# Side-chain requirements of a nanobody interface with immunity protein 51

The starting design is a 125-residue nanobody (VHH) that lies across a largely helical face of immunity protein 51, from a Chryseobacterium polymorphic toxin system. The target sequence may represent one domain.

Target: MGIILNNNVVWGPKKAISEAFFEDISYIIKDKKDYDILQLEIDKSIFYYTWTLDYRNKSLSDLLLFSSLVDMLIEKFDEIYEDRLNENIIQVYKSSISDLRNILIKSIENY

Starting nanobody: DVQLVESGGGLVQPGGSLRLSCAASGRNISDDYMGWFRQAPGKEREFVVAISWTGNTNDAVSLEGRFTISRDNAKNTVYLQINSLRPEDTAVYYCASGPPLLALLPFFPEYYDYWGQGTLVTVSS

Predicted complex (target, then binder):
């Protein structure tokens, strides 16, 4: 569960963090037309309990769209979590998303 | 004025089943993280089960899967199905509504914004 990138680079945090990530990205893109196809993939992954997006056979534009979604979550994170930011699990989650962003940047650079 | 109103509590025998309802008014709860808590006499309020806006659920492991939450967004209502009732399940059951993205912190009553007044479930010993 998590995000699979080229060269078998995997972002695979613990179950609770993976589930929260998929719930969060599904929520922040709802009603955003540019993300309709990605929304469907995310929602199917939640519905079937796979909690996984696999980018090994997707285009650069697909990877860039996903990267823009991760950037959006990072930009909105403190607003979303507000008074919950003091909780250790939320700080672990925030750090995990930062790690995802870093490996996405490298994957895009090596495309 | 946001209200959550629980119903369906009552006296039941051990091994029985019961379905609680929580009807919301004053806000659309379709996006809310919805939870059930309970409080037995002399104890702190404890987490039972919760459901996210996508329908993903989180339940207390100690309750062994006997408690199932569901939501009906068309009726603005959540339900709690309680199976295989035991005397230790005797408590006041509370419905609570929280922000959509609460799945990492479902156990903490302080992060839920709206609460019902509760419905009493009594399991005969």
């Amino acid at each position: 569960m998590g995000i699979i990138l080229n060269n078998n680079v995997v972002w695979g945090p613990k179950k609770a963090i993976s589930e929260a990530f998929f719930e969060d990205i599904s929520y922040i893109i709802k009603d955003k037309k540019d993300y309709d196809i990605l929304q469907l993939e995310i929602d199917k992954s939640i519905f079937y309990y796979t909690w996984t997006l696999d980018y090994r056979n997707k285009s650069l534009s697909d990877l860039l769209l996903f990267s823009s979604l991760v950037d959006m979550l990072i930009e909105k994170f403190d607003e979303i979590y507000e008074d919950r930011l003091n909780e250790n699990i939320i700080q672990v989650y925030k750090s995990s998303i930062s790690d995802l962003r870093n490996i996405l940047i490298k994957s895009i650079e090596n495309y | 004025d946001v209200q959550l109103v629980e119903s369906g509590g009552g006296l039941v025998q051990p091994g029985g089943s019961l379905r609680l309802s929580c009807a919301a008014s004053g806000r659309n709860i379709s996006d809310d993280y919805m939870g059930w808590f309970r409080q037995a006499p002399g104890k702190e309020r404890e987490f039972v089960v919760a459901i996210s806006w996508t329908g993903n659920t989180n339940d207390a492991v100690s309750l062994e899967g006997r408690f199932t939450i569901s939501r009906d967004n068309a009726k603005n209502t959540v339900y709690l199905q309680i199976n295989s009732l035991r005397p230790e399940d005797t408590a006041v059951y509370y419905c609570a509504s929280g922000p959509p993205l609460l799945a990492l912190l479902p156990f903490f009553p302080e992060y839920y914004d709206y609460w019902g007044q509760g419905t009493l479930v009594t399991v005969s010993s």

Numbering is sequential along each chain, rather than following an antibody scheme. In CDR1, D31 forms a salt bridge with target K30. In CDR2, S52 and T54 hydrogen-bond to target E23, while W53 rests against target S26, Y27 and K30. CDR3 supplies most of the hydrophobic contact: L101 meets target D24, Y27 and I80, L104 lies between target A16, A20, I89, I90 and Y93, and L105 and Y111 sit by target R84 and E87.

All structures and changes in binding described here are computed, not measured. Each design carries nanobody mutations and is compared with its parent, the best design up to that point.

## 1. P99W and L101W

If the binder takes on P99W and L101W, its engagement with the target will likely be preserved. W101 keeps leucine's contacts with target D24, Y27 and I80 and adds Y81, but loses a backbone hydrogen bond to R84. W99 only grazes the target, where proline rested against R84. Gains and losses may cancel, and the parent is retained.

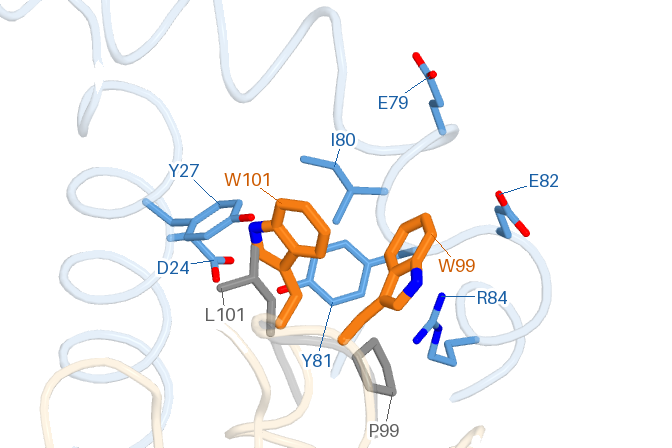
L101W and P99W near target D24, Y27, I80, Y81 and R84, with old side chains gray, new ones orange and target residues blue. Dashes in these pictures mark polar contacts in a single prediction; some don't hold up in repeat predictions, and the text doesn't count them.

## 2. G98A and P106E

Under G98A and P106E, the interface is predicted to become weaker. Neither CDR3 position contacts the target steadily, before or after. Elsewhere, A103 gains target A20, while D31 loses target Y27 and L105 loses target I89. Replacing a flexible glycine and a rigid proline may alter the loop's shape.

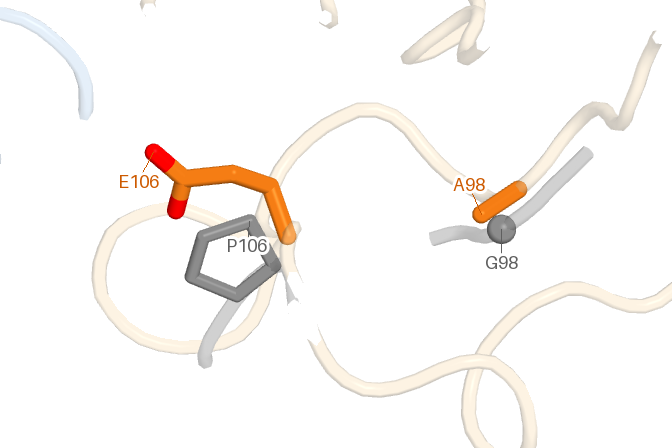
G98A and P106E, with no target residue close enough to be drawn.

## 3. N56R and Y111F

With N56R and Y111F, the complex is expected to form less readily. Position 56 trades target W51 for I46 and Y49, hydrogen-bonding to the latter, and T54 loses target I46. Without its hydroxyl, residue 111 gives up a hydrogen bond to target E87 and contact with D83. The new contacts apparently fail to repay these losses.

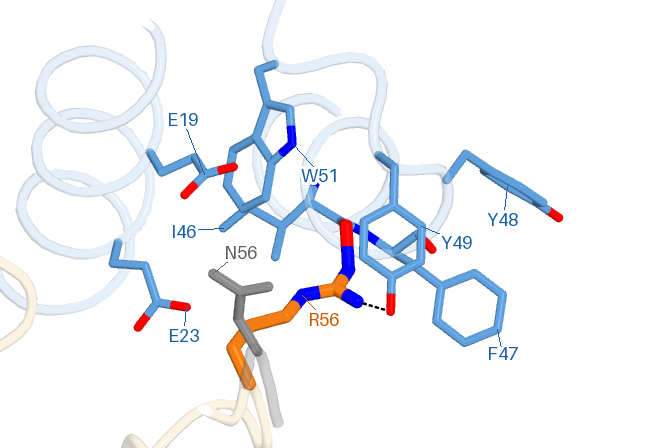
N56R beside target I46, Y49 and W51.

## 4. S52K and L105K

S52K and L105K will likely impair engagement severely, and the variant cannot be placed reliably on the target. In the parent, S52 hydrogen-bonds to target E23 and L105 covers target R84, E87, I89 and I90. Despite the nearby glutamates, lysine may be too long for the first site and too polar for the second.

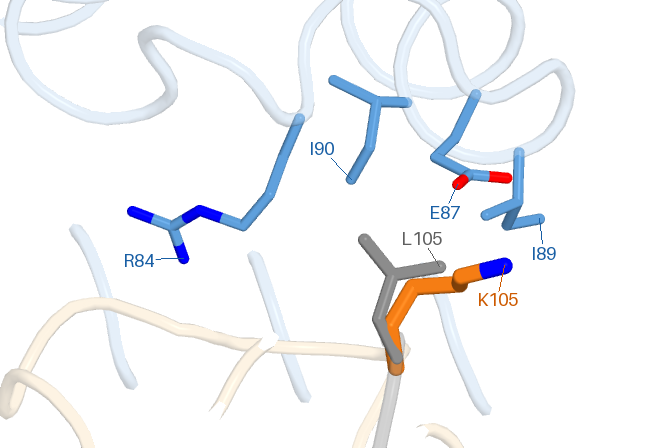
L105K overlaid on the parent's pose, with target R84, E87, I89 and I90.

## 5. T54S and G98R

Under T54S and G98R, the modelled interface becomes stronger, and this design becomes the parent. The mutated residues make little contact themselves: S54 only brushes target E23, where threonine formed a hydrogen bond, and R98 just reaches target Y81.

The nanobody shifts, however, bringing P99 against target I80 and Y81 and letting D31 hydrogen-bond to target Y27. N56 leaves target W51, L104 leaves target I90, and L101 loses its backbone bond to target R84. The benefit plausibly comes from this reseating, which cannot be assigned to either mutation alone.

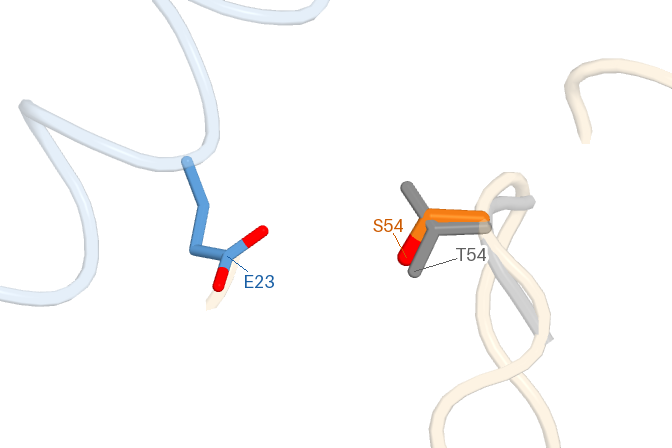
T54S near target E23, with the old binder overlaid on the new pose.

## 6. Y33R, L101K and L104Y

If the binder undergoes Y33R, L101K and L104Y, its complex is predicted to form far less readily, with no dependable pose. Y33 only skims target D24, but L101 now occupies a pocket lined by target D24, Y27, I28, L73, K76, F77 and I80. Burying a charge there is probably costly, and tyrosine may crowd L104's site by target A16, A20 and I89.

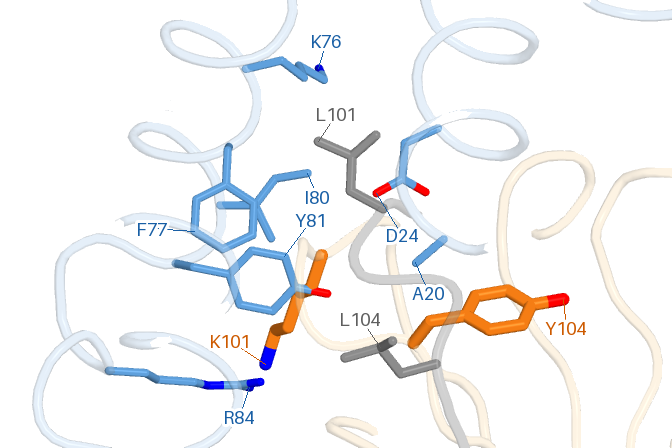
L101K and L104Y overlaid on the parent's pose, with target A20, D24, K76, F77 and I80.

## 7. L102G and Y111F

With L102G and Y111F, engagement will likely be enhanced, and both are carried forward. G102 keeps the backbone hydrogen bond to target D24 but gives up leucine's contacts with F77, Y81, I90 and Y93. F111 has no steady contact in this model, whereas tyrosine met target I89 and I90.

Elsewhere, S54 and W53 engage target E23 and R98 settles against target Y81, though a few other contacts lapse. Local contacts do not explain the gain; glycine may let the loop sit more comfortably. Y111F also appears in the unfavorable design 3, so its own contribution is unclear.

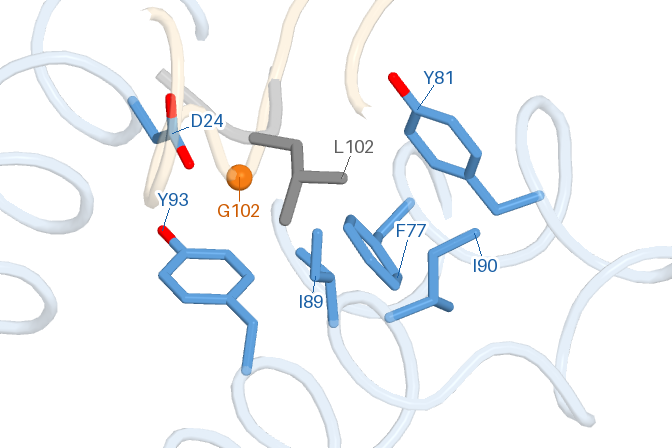
L102G among target D24, F77, Y81, I90 and Y93.

## 8. P99S and P100D

Under P99S and P100D, the predicted interface becomes much weaker, and its geometry is uncertain. Both prolines touch target I80 and make backbone hydrogen bonds to Y81, and P100 also meets target Y27. Polar replacements would remove nonpolar surface and may loosen the backbone leading into L101.

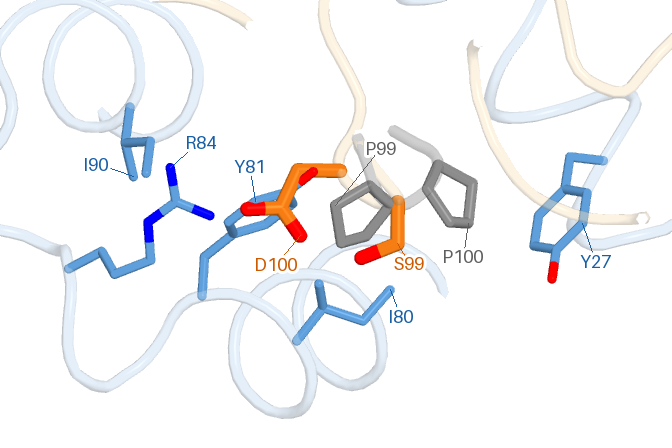
P100D and P99S overlaid on the parent's pose, with target Y27, I80 and Y81.

## 9. S54G, L101I and D113G

With S54G, L101I and D113G, the complex is expected to form far less readily, and no convincing arrangement emerges. The glycines remove the side chains that hydrogen-bond to target E23 and form a salt bridge with target R84. Isoleucine branches nearer the backbone than leucine and may fit the pocket poorly, but its effect is not isolated.

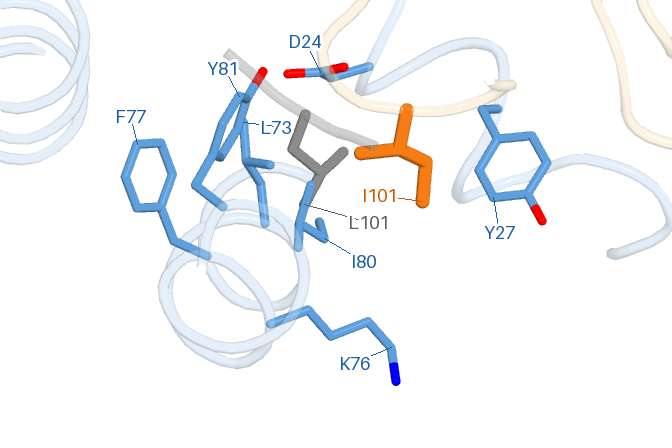
L101I with target D24, Y27, L73, K76, F77, I80 and Y81.

## 10. W53V, R98I and L104V

If the binder takes on W53V, R98I and L104V, engagement will likely be greatly impaired, leaving its position unresolved. Valine can hardly replace W53's broad contact with target E23, S26, Y27 and K30, and may fall short of L104's partners, target I17, I89 and Y93. R98I removes a positive charge near target R84, but also a hydrogen-bonding side chain at Y81.

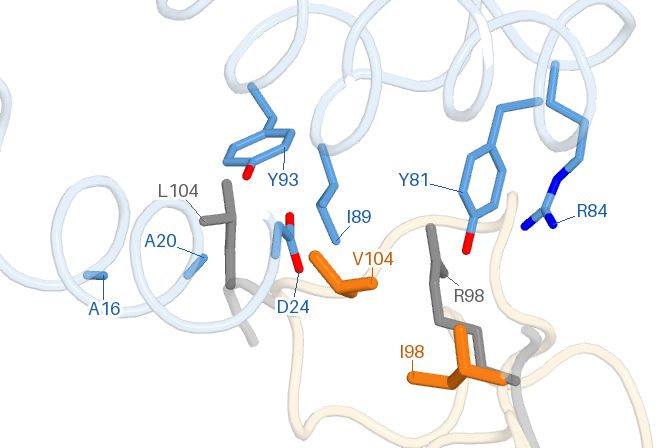
L104V and R98I overlaid on the parent's pose, with target Y81, R84, I89 and Y93.

## 11. D31K and D113L

Under D31K and D113L, the computed interface becomes much weaker, with no trustworthy binding mode. D31 hydrogen-bonds to target Y27, and lysine would bring a like charge toward target K30. Leucine cannot keep D113's salt bridge with target R84. Both changes plausibly spoil the charge match.

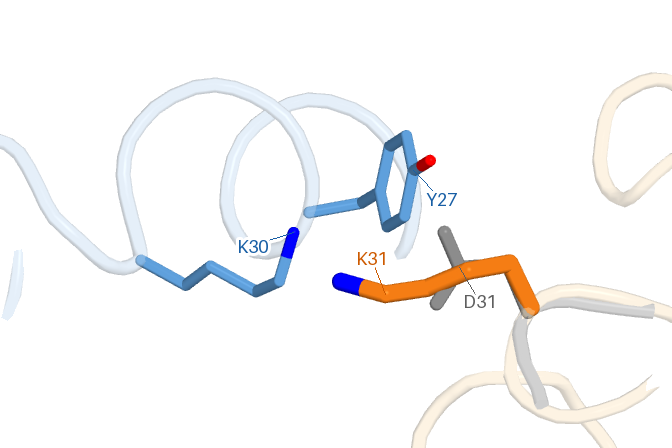
D31K overlaid on the parent's pose, with target Y27 and K30.

## 12. P99W and L104V

With P99W and L104V, the complex is predicted to form far less readily, and again the pose is uncertain. L104V shortens the side chain reaching target I17, I89 and Y93, as in design 10. P99W appears without net harm in design 1, but the proline has since moved against target I80 and Y81, so either mutation could be responsible.

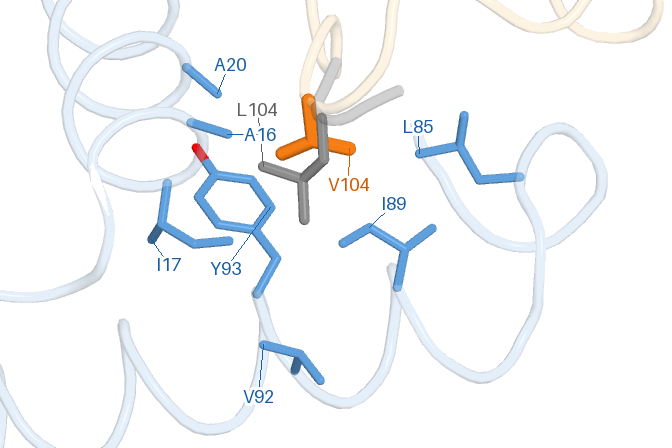
L104V near target A16, I17, A20, I89 and Y93.

## 13. L101V, A103M and L104N

L101V, A103M and L104N will likely impair engagement severely, and the model finds no reliable placement. Valine may underfill the pocket at target Y27, F77 and I80, while asparagine puts a polar amide against target I17 and I89. Methionine adds bulk where A103 just reaches target A20.

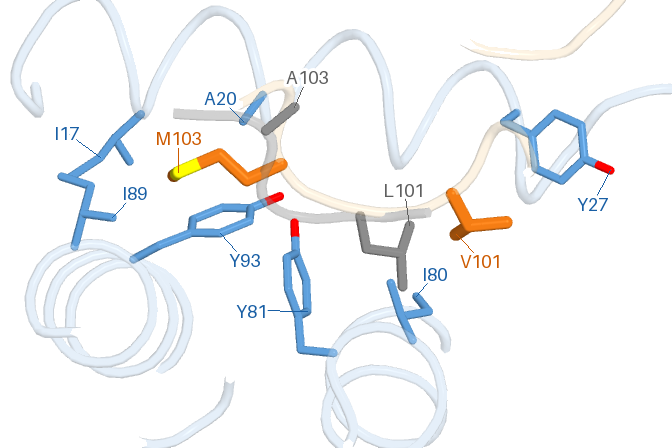
L101V and A103M with target A20, Y27, I80 and Y81.

## 14. D31V and N56H

Under D31V and N56H, the interface is expected to become much weaker, and the nanobody shifts. V31 loses the hydrogen bond to target Y27 and only grazes K30. H56 exchanges a hydrogen bond to target E23 for contact with I46, Y49 and W51. W53 also leaves target E23 and R98 leaves target Y81, although A103 and L104 gain contacts. As in design 3, reaching toward target I46 and Y49 does not appear to offset lost hydrogen bonds.

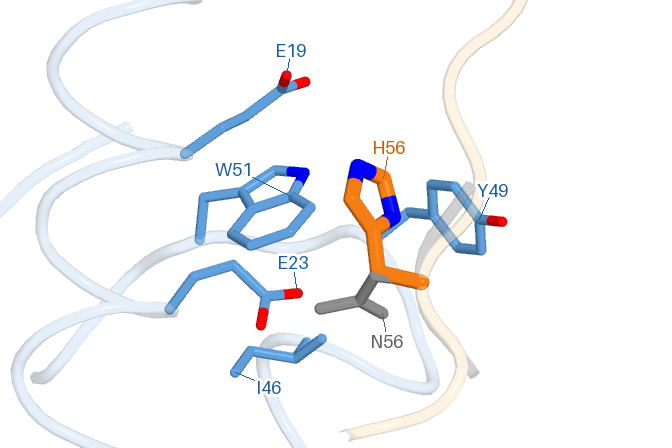
N56H near target E23, I46, Y49 and W51, with the old binder overlaid on the new pose.

## 15. G102D and L104G

If the binder undergoes G102D and L104G, the modelled complex forms far less readily and has no well-defined geometry. G102 bonds through its backbone to target D24, so aspartate could bring two acids together. L104G removes the whole side chain that meets target I17, I89 and Y93.

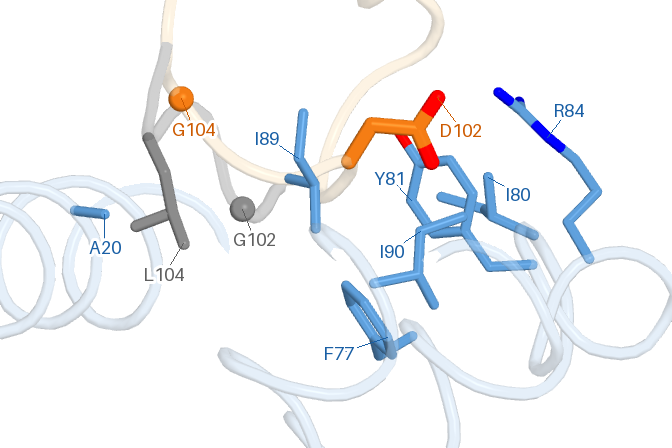
L104G and G102D overlaid on the parent's pose, with target A20, F77, Y81, I89 and I90.

## 16. Y33T, S54P and R98I

With Y33T, S54P and R98I, engagement will likely be greatly impaired, and the docking is unreliable. Proline has neither a hydroxyl nor a backbone NH to continue S54's bond to target E23, and isoleucine lacks R98's polar group at target Y81. These losses seem more consequential than changing Y33, which only skims target E23 and D24.

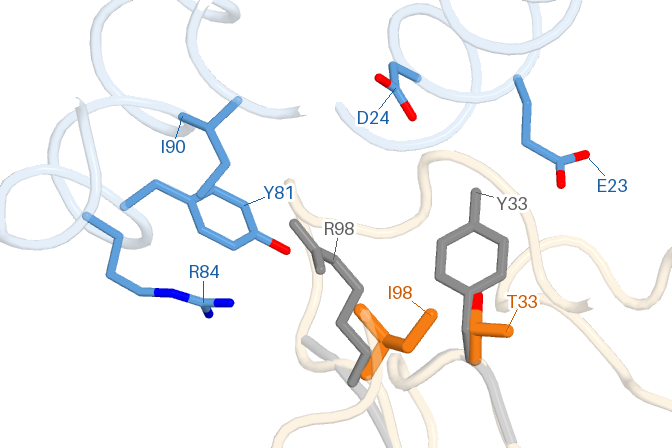
R98I and Y33T overlaid on the parent's pose, with target E23, D24, Y81 and R84.

## 17. N28T, Y33A and F108Y

Under N28T, Y33A and F108Y, the predicted interface becomes stronger, and all three pass into the new parent. Position 28 makes no steady contact before or after, and A33 drops tyrosine's faint contact with target E23 and D24. Y108 meets target I89, where phenylalanine had no steady partner.

L101 regains target I28 and A103 settles against target A20 and E23, while D31 loses target Y27 and R98 no longer lies against target Y81. Trimming residue 33 may let CDR3 sit closer, though the three effects cannot be separated.

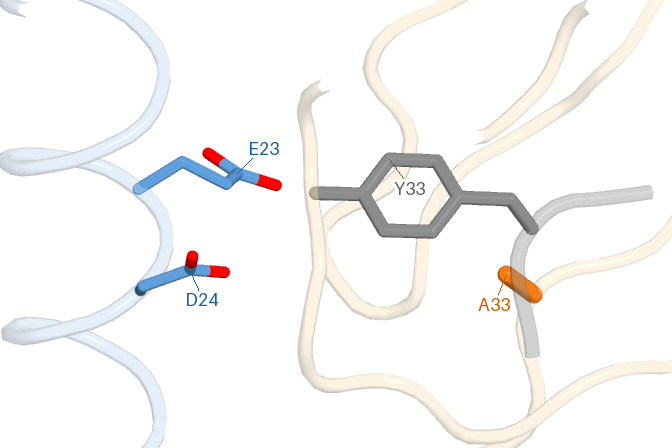
Y33A opposite target E23 and D24.

## 18. L101R and D113E

With L101R and D113E, the complex is expected to form far less readily, and no credible pose results. Arginine would put a charge into the largely hydrophobic pocket beside target K76, echoing L101K. Glutamate keeps D113's charge, though its length could disturb the salt bridge with target R84. L101R is the likelier cause.

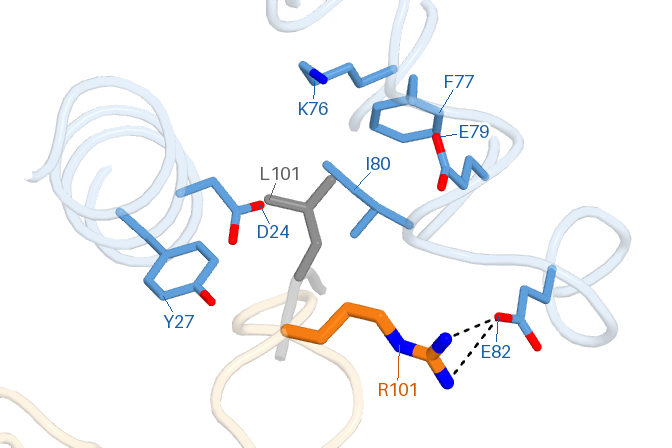
L101R near target D24, Y27, K76, F77 and I80.

## 19. L104F and F111Y

If the binder takes on L104F and F111Y, its engagement will likely be severely impaired. F104 keeps leucine's partners, target A16, A20, I89 and Y93, and adds I17, Y81 and I90. In this parent, however, F111 lies against target Y81, R84, E87, I89 and I90, and tyrosine keeps only R84. The N56 hydrogen bond to target E23 and the D113 salt bridge with target R84 also disappear. The ring at 104 may compete for F111's space, or the hydroxyl at 111 may fit poorly.

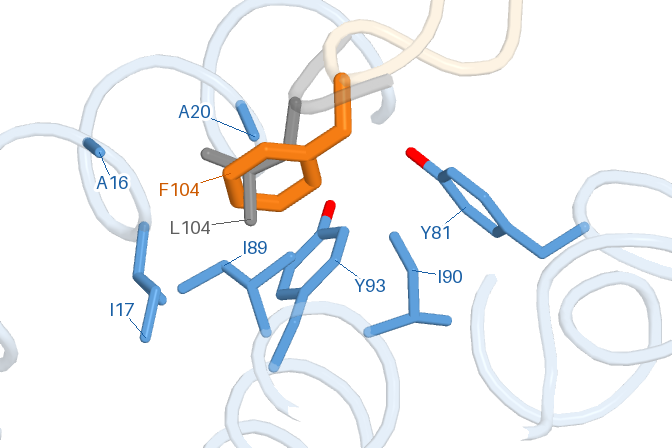
L104F among target A16, I17, A20, Y81, I89, I90 and Y93.

## The resulting interface

Design 17 is the best overall. It carries N28T, Y33A, T54S, G98R, L102G, F108Y and Y111F, has a confidently modelled interface, and is predicted to bind far better than the start.

Final nanobody: DVQLVESGGGLVQPGGSLRLSCAASGRTISDDAMGWFRQAPGKEREFVVAISWSGNTNDAVSLEGRFTISRDNAKNTVYLQINSLRPEDTAVYYCASRPPLGALLPFYPEFYDYWGQGTLVTVSS

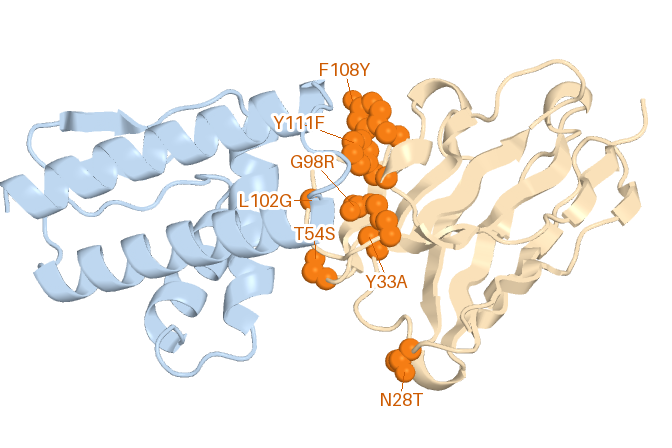
The final complex, with the target pale blue, the binder pale orange and side chains that differ from the start as orange spheres.

Because mutations always come in groups, preferences at single positions remain inferences. The predictions favor a hydrophobic CDR3 centered on two leucines. L101 fills the pocket around target Y27, I28, L73, F77 and I80, and L104 lies between target A16, A20, I89 and Y93. Tryptophan is tolerated at 101 in the starting context, but every design with another substitution at either position fares much worse in the model. P99 and P100 lead into this segment, and the small G102 and A103 offer their backbone to target D24. L105, Y108 and F111 cover the patch around target I89.

Around this core, the predictions favor short hydrogen-bonding side chains at binder positions 52, 54 and 56 facing target E23, and W53 against target Y27. They also favor aspartates at binder positions 31 and 113, opposite target K30 and R84. They disfavor charges on the hydrophobic CDR3 segment, loss of its two leading prolines, and larger side chains that gain contacts while established polar bonds are lost.